# Fitting a minibinder to 8-oxo-dGTP diphosphatase

How does a small protein hold on to a surface that mixes charged side chains, small nonpolar patches and exposed backbone? This site on 8-oxo-dGTP diphosphatase, formed by a helix and neighboring loops, poses that problem. Covering nonpolar atoms is generally favorable, but polar groups that lose their water need new partners.

Target sequence: MVARTPISVAALVRDGLVLLVHRHPSRRWYPDCWDLVGGHVESGELPHQAVSRECLEELGVRVHDPAPFPLTISDPNLEMHAFLVTRWDGEPVNAAPAEHDDLRWFRPSDLADLKLAHPASLSSILSAVQLATASPVRITHASQTPSTSPRRRSPGTPRSMR

Starting binder: MTLSEEMREYYEEFLRRFSGMSVEELYRDRKEFVKRFAKKPESDEEWELLYELMRKLYDLIQEKEEENQ

Folding the sequences together gives this model.
């Protein structure tokens, strides 16, 4: 019918926690609720490029190897492209304070208590966090054998030079 | 002009306008910087420069925001 608005979003997962942003109460759509970071796919842009750009714009991080995962939402006007991210450079910060007023890591068990922008997405997000903890590079694998782990020093990556 | 030179020139123009702009306008201009350059780097060096300049812009805006408190 009407063309849906393409949106790319990222589920950043670290140590079994997922990063959410709190949409600023002044926002026109979906104000005052928790959501995945993301935004519009721009003209001439692929969904994976959009998610990388949005993470730079809104969190100040360079993401690596965003992996598509299915995300269920109820809004028929949105075309959602969701990406699981477990590797990035930098420390996430709220780099878009007009759009978000908070940024926080959540345990999967806490998500059901949140006011989510898309409540129907809860099970999709939980599944993505589970998939990330099964990642071959990281949680169980990195404790045994050296691999690709040097990329992310958790929040300790030196961003600040001041 | 190389991509690195373009990014640095844009960053310096941001600095020239910085004191005359509101915090909200500065965050919008930083977003525009990222949108302009995010698809262009092809090397680790170019990506690292983009990331570095974007962090510097954020830190400058944060400092201004704290001073206006």
């Amino acid at each position: 019918m009407v063309a849906r608005t393409p949106i790319s979003v990222a589920a950043l997962v670290r140590d079994g926690l997922v990063l959410l942003v709190h949409r600023h109460p002044s926002r026109r759509w979906y104000p005052d609720c928790w959501d995945l970071v993301g935004g519009h796919v721009e003209s001439g842009e692929l969904p994976h490029q959009a998610v990388s750009r949005e993470c730079l714009e809104e969190l100040g991080v360079r993401v690596h190897d965003p992996a598509p995962f299915p995300l269920t939402i109820s809004d028929p006007n949105l075309e959602m492209h969701a990406f699981l991210v477990t590797r990035w450079d930098g420390e996430p910060v709220n780099a878009a304070p007009a759009e978000h007023d908070d940024l926080r890591w959540f345990r999967p068990s806490d998500l059901a208590d949140l006011k989510l922008a898309h409540p129907a997405s809860l099970s999709s997000i939980l599944s993505a966090v589970q998939l990330a903890t099964a990642s071959p590079v990281r949680i169980t694998h990195a404790s045994q054998t050296p691999s690709t782990s040097p990329r992310r020093r958790s929040p300790g990556t030196p961003r600040s030079m001041r | 002009m190389t991509l690195s030179e373009e990014m640095r020139e844009y960053y310096e123009e941001f600095l020239r306008r910085f004191s005359g702009m509101s915090v909200e306008e500065l965050y919008r201009d930083r977003k525009e910087f990222v949108k302009r350059f995010a698809k262009k780097p092809e090397s680790d060096e170019e990506w690292e420069l983009l990331y570095e300049l974007m962090r510097k812009l954020y830190d400058l805006i944060q400092e201004k925001e704290e001073e206006n408190q």

All structures and outcomes here come from computation, and none is measured. The 69-residue binder faces the target mainly through helices 2 and 3. Each mutant is built from, and compared with, the template, meaning the best design so far. Mutations always refer to the binder.

## 1. E48F+R55H

What happens when E48F+R55H replaces two charged residues of helix 3 with rings?

The modelled interaction gets much weaker, and no reliable pose emerges. In the template, Glu48 only grazes the target's Arg62, and Arg55 has no consistent partner, so these contacts do not explain the loss. Neither mutation can be blamed individually.

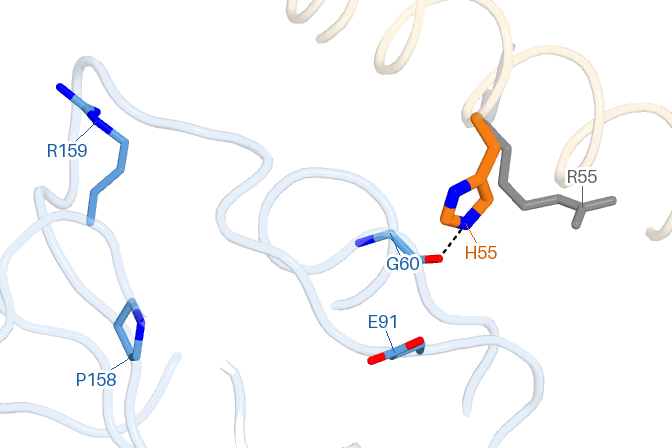
R55H is shown with target Gly60 and Glu91, with the old side chain gray, the new one orange and target residues blue. Throughout, dashed lines are the polar contacts of just the one model drawn; the text goes by what most predictions agree on, which may be fewer bonds.

## 2. Y27N

Can helix 2 take the smaller polar side chain of Y27N?

The mutation is predicted to be very harmful, leaving the placement uncertain. The binder's Tyr27 rests against target Ala95 and Pro97. Aromatic rings pair well with proline, and a short amide probably cannot cover this nonpolar patch.

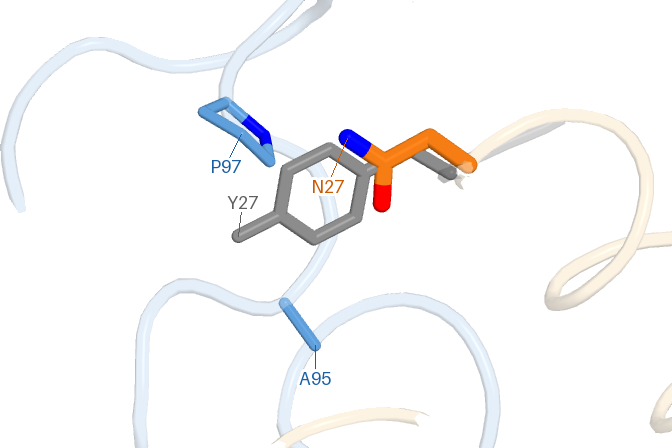
Y27N is overlaid on the template's pose beside target Ala95 and Pro97.

## 3. Y51S+Y58W

How does Y51S+Y58W fare, shrinking one helix 3 tyrosine and enlarging another?

It greatly weakens the modelled interaction and yields no dependable pose. The template's Tyr51 lies on target Gly90, and its Tyr58 on Val93 and Ala95. Serine may leave a gap, or tryptophan may crowd its neighbors; the pair cannot separate these possibilities.

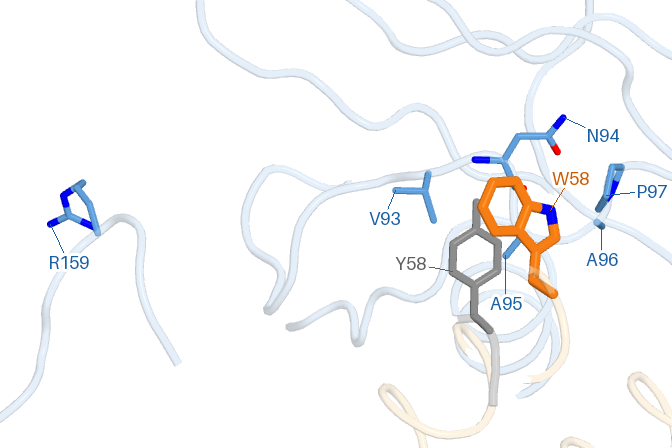
Y58W is shown with target Val93, Ala95 and Pro97.

## 4. K35Y+Y58K

What if K35Y+Y58K exchanges a lysine and a tyrosine between helices 2 and 3?

The exchange is predicted to be very harmful, and the binder finds no clear position. Its Lys35 normally forms a salt bridge with target Glu42 and lies along Arg53 and Glu57. Tyrosine cannot supply that charge, while Lys58 would bring charge to nonpolar Val93 and Ala95. Either mismatch could be responsible.

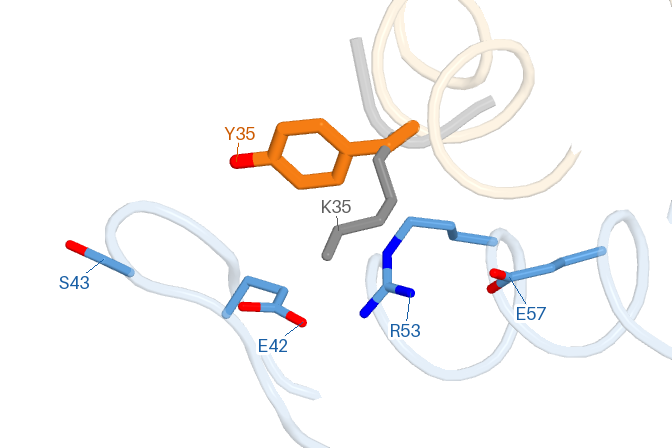
K35Y is shown with target Glu42, Arg53 and Glu57.

## 5. Y27A+Y51Q

What follows when Y27A+Y51Q removes a ring from each of these helices?

The modelled interaction gets far weaker, with no trustworthy pose. The binder gives up the rings covering target Ala95, Pro97 and Gly90. Losing Tyr27 may be enough, as Y27N suggests, so this says little about Gln51 itself.

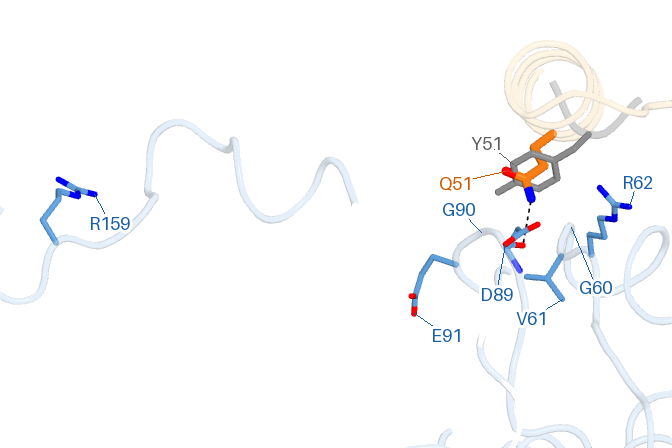
Y51Q is shown with target Val61, Arg62, Asp89 and Gly90.

## 6. W47D+Y51F

What does W47D+Y51F do, adding an acid and removing a hydroxyl on helix 3?

The modelled interaction gets much stronger, and this mutant becomes the template. Where the binder's Trp47 leaned on target Arg62, Asp47 forms a salt bridge with it. The pose shifts, and binder Glu48 also pairs with Arg62. The ring at position 51, formerly on target Gly90, now meets Val61, Arg62 and Asp89.

Charge complementarity is a plausible cause, and a ring without a hydroxyl may settle more easily. For now the credit belongs to the pair.

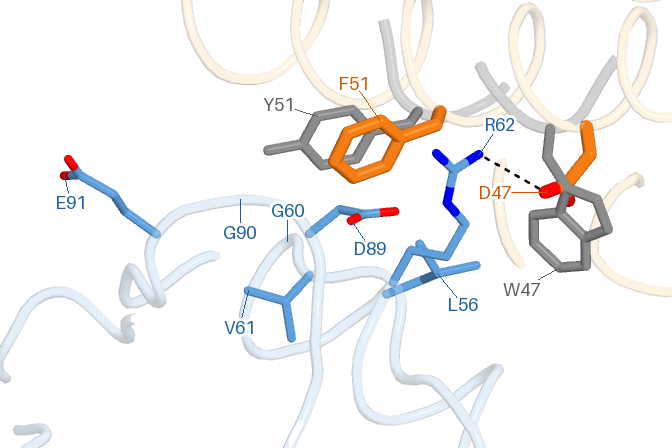
W47D+Y51F is shown with target Val61, Arg62, Asp89 and Gly90.

## 7. V34N+F51L

How does the new template respond to V34N+F51L, on helices 2 and 3?

The pair is predicted to be very harmful, and the pose becomes unreliable. Binder Val34 sits against target Leu56 and Glu57, where asparagine would place a polar amide beside a leucine. Leu51 stays nonpolar but lacks the flat face that Phe51 presents to target Val61, Arg62 and Asp89. Either change could spoil the fit.

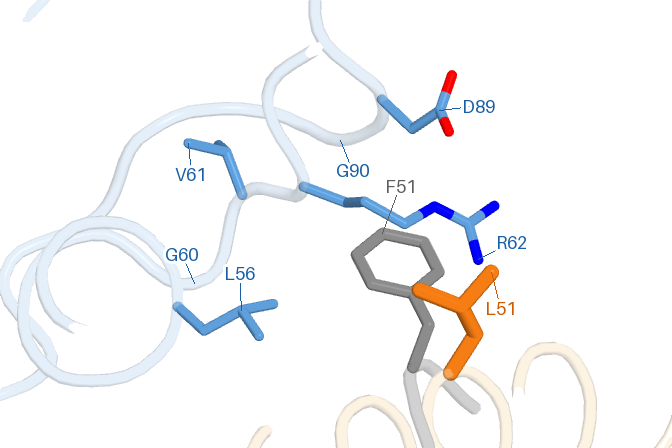
F51L is overlaid on the template's pose near target Val61, Arg62 and Asp89.

## 8. Y27P+F51W

What comes of Y27P+F51W, a proline in helix 2 and a larger ring in helix 3?

A much weaker modelled interaction results, without a settled pose. Proline removes the ring covering target Ala95 and Pro97 and may distort the binder's helix. Trp51 might be too bulky beside target Val61 and Arg62, but its effect is not isolated.

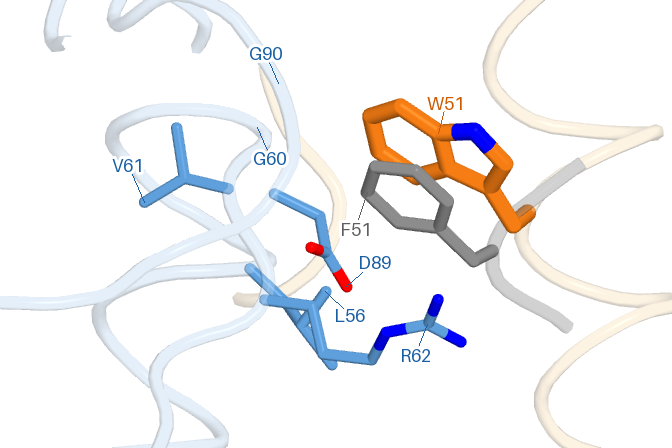
F51W is overlaid on the template's pose near target Val61, Arg62 and Asp89.

## 9. D47W

What happens if D47W restores the original tryptophan while Phe51 stays?

The modelled interaction weakens greatly. Trp47 touches target Leu56 and Arg62, but the pose shifts, and neither it nor binder Glu48 forms a salt bridge with the arginine. This reversal shows that Asp47 matters alongside Phe51, probably because pairing charges serves this spot better than covering it.

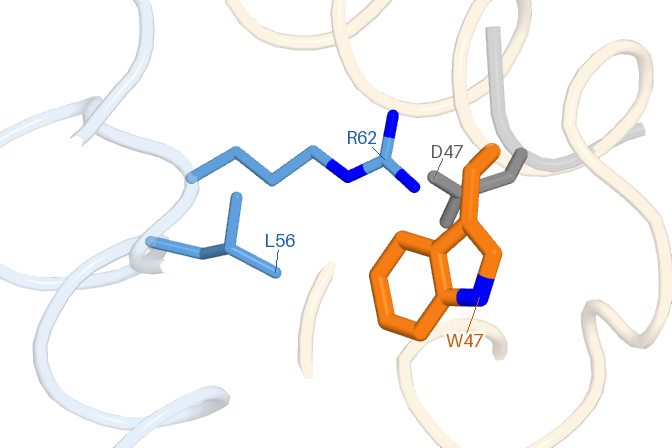
D47W is shown with target Leu56 and Arg62.

## 10. M54Y

How does M54Y, a rigid ring replacing a flexible chain in helix 3, affect the design?

It is predicted to be very harmful. Like Met54, Tyr54 contacts target Leu56, and it also reaches Glu57 and hydrogen-bonds to its backbone. However, the pose shifts. Binder Tyr27 leaves Ala95, Lys35 loses its salt bridge to Glu42, and Arg30 trades a backbone bond at Leu56 for one at Ala95. The local gains seem to come at the cost of seating helix 2.

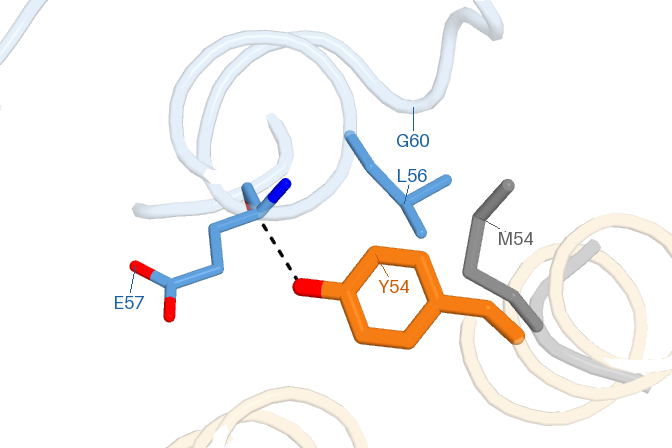
M54Y is shown with target Leu56, Glu57 and Gly60.

## 11. D44E

Does D44E, lengthening an acid in helix 3 by one carbon, make a difference?

The mutation is predicted to be helpful and is carried into the template. Binder Asp44 had no regular partner, whereas Glu44 just brushes target Arg62, and Asp47 now nestles against that arginine too. Longer reach toward the positive charge, or glutamate's greater preference for helices, may contribute; so faint a contact cannot settle the cause.

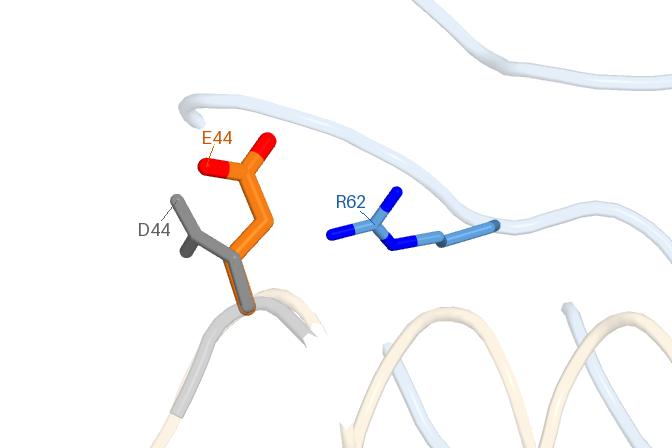
D44E is shown near target Arg62, with the old binder overlaid on the new pose.

## 12. V34I

What is the effect of the extra carbon that V34I adds to helix 2?

The modelled interaction is essentially unchanged, so the template keeps valine. Ile34 meets the same target residues, Leu56 and Glu57. There appears to be room for either branched nonpolar side chain, with no reward for the larger one.

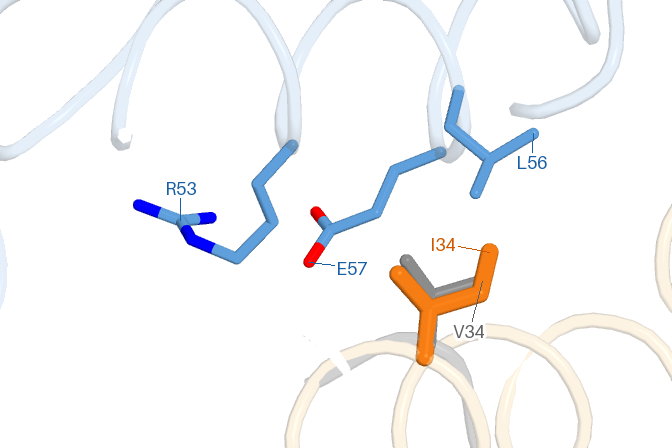
V34I is shown with target Arg53, Leu56 and Glu57.

## 13. Y27F+M54Q

How does Y27F+M54Q fare, making helix 2 less polar and helix 3 more so?

The combination is predicted to be harmless but brings no gain, and the template stays. Phe27 still covers target Ala95 and Pro97, suggesting that the ring matters more than its hydroxyl. Gln54 keeps contact with target Leu56 and adds a hydrogen bond to the Gly60 backbone, while binder Arg55 loses its hold there. That exchange may roughly balance out.

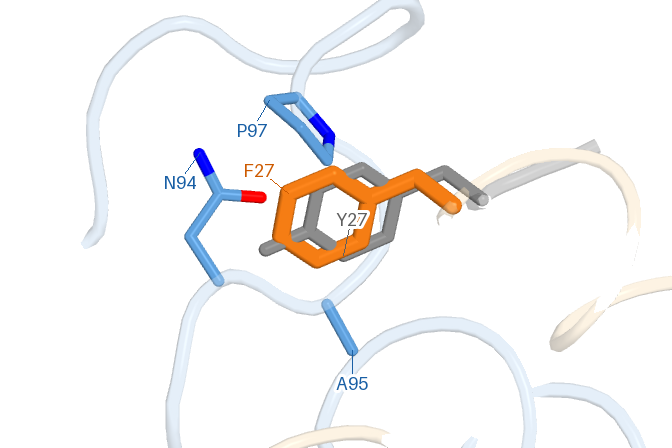
Y27F is shown with target Asn94, Ala95 and Pro97.

## 14. M21L+Y27F

What if that same ring change accompanies a loop mutation, as M21L+Y27F?

The modelled interaction gets much weaker. Phe27 retains target Ala95 and Pro97, and binder residue 21 has no lasting target contact before or after. Elsewhere, binder Arg30 loses its backbone bond to Leu56, and Arg55 loses its bond to Glu91 and its packing against Gly60.

Leu21 might disturb the binder's own fold, or Gln54 might have masked a cost of Phe27 in the previous mutant. Neither mutation is tested alone.

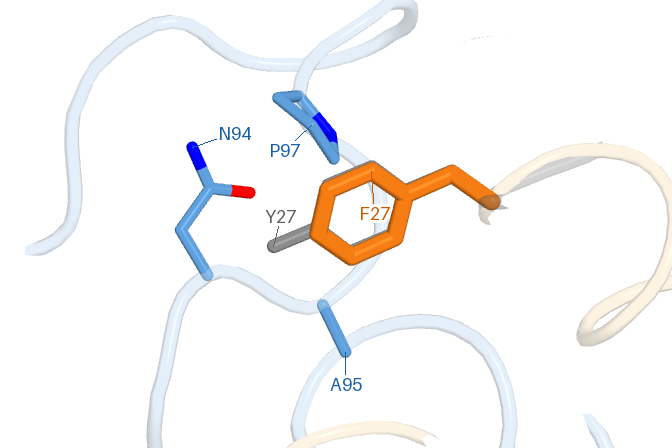
Y27F, here paired with M21L, is shown beside target Ala95 and Pro97.

## 15. Y58G

What does helix 3 do when Y58G removes a side chain entirely?

The change is predicted to be very harmful. The binder adopts a different pose, with Gly58 only skimming target Pro119 and Ala120. Tyr58 probably anchors the original arrangement on target Val93 and Ala95, although glycine may also loosen the helix.

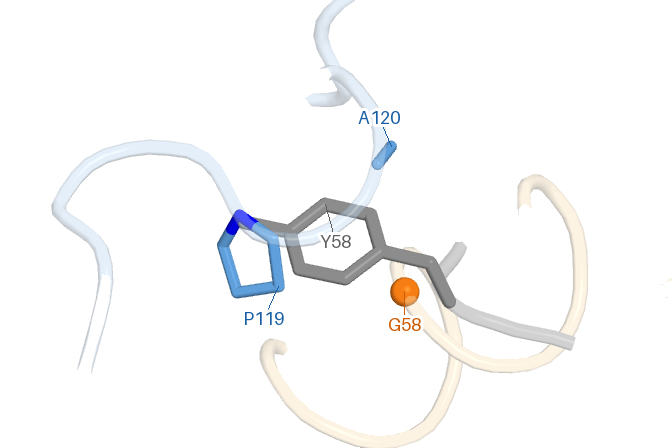
Y58G is shown near target Pro119 and Ala120, with the old binder overlaid on the new pose.

## 16. R55Q

Can the neutral amide of R55Q stand in for arginine on helix 3?

The modelled interaction becomes far weaker. In this template, unlike the starting design, Arg55 lies against target Gly60 and hydrogen-bonds to the backbone of Gly60 and Glu91. Gln55 merely grazes Gly90. Arginine's length and several hydrogen-bond donors likely let it span carbonyl groups that glutamine cannot.

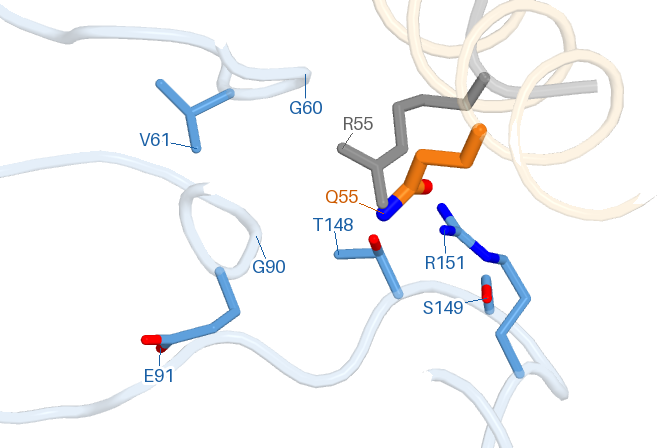
R55Q is shown with target Gly60, Gly90 and Glu91.

## 17. A38S

What does a hydroxyl, introduced by A38S, change on helix 2?

It is predicted to be harmless, without improving on the template. Ser38 rests on target Arg53 just as alanine does, and binder Lys39 picks up contact with Gln49. Both side chains are small, which may be why either fits.

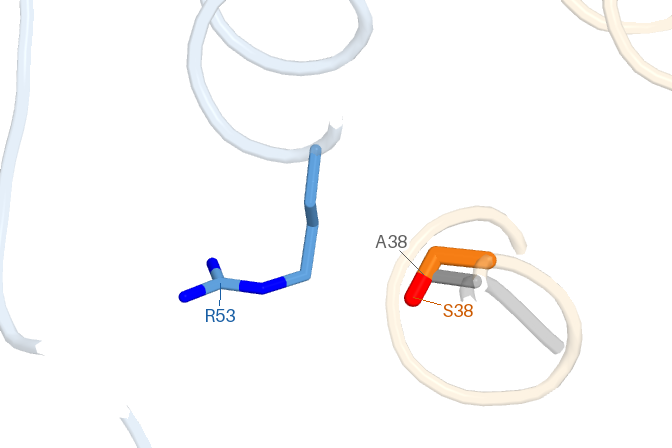
A38S is shown with target Arg53.

## What the target asks of a binder

The best design carries D44E+W47D+Y51F. Its modelled interaction is much stronger than the starting binder's, and its interface is predicted with confidence.

Final binder: MTLSEEMREYYEEFLRRFSGMSVEELYRDRKEFVKRFAKKPESEEEDELLFELMRKLYDLIQEKEEENQ

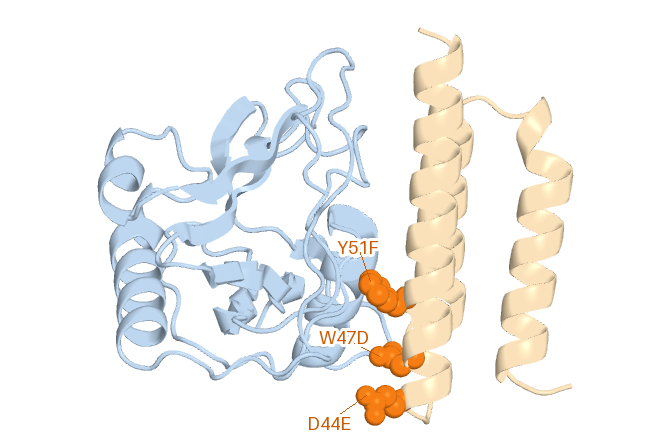
The final complex shows the target in pale blue, the binder in pale orange and the side chains changed from the start as orange spheres.

The predictions favor acids around the target's Arg62: binder Asp47 and Glu48 form salt bridges, with Glu44 nearby. They also favor rings on the target's loops, with Tyr27 over Ala95 and Pro97, and Tyr58 over Val93 and Ala95. Phe51 fits against Val61, Arg62, Asp89 and Gly90, though its separate contribution is unresolved.

Along the target's helix, the favored design has modest side chains: valine or isoleucine at binder position 34, Leu50 and Met54 against target Leu56, and alanine or serine at position 38 against target Arg53.

Long basic residues complete the modelled interface. Binder Arg55 bonds to the backbone of Gly60 and Glu91, and Arg30 to that of Leu56 and Glu57, while Lys31 and Lys35 pair with target Glu99 and Glu42. Of these, only Arg55 is tested alone.

The predictions argue against stripping the rings from binder positions 27 and 58, restoring tryptophan at 47, shortening Arg55 to glutamine or fitting tyrosine at 54. They favor keeping both helices seated over gaining a local contact that displaces others.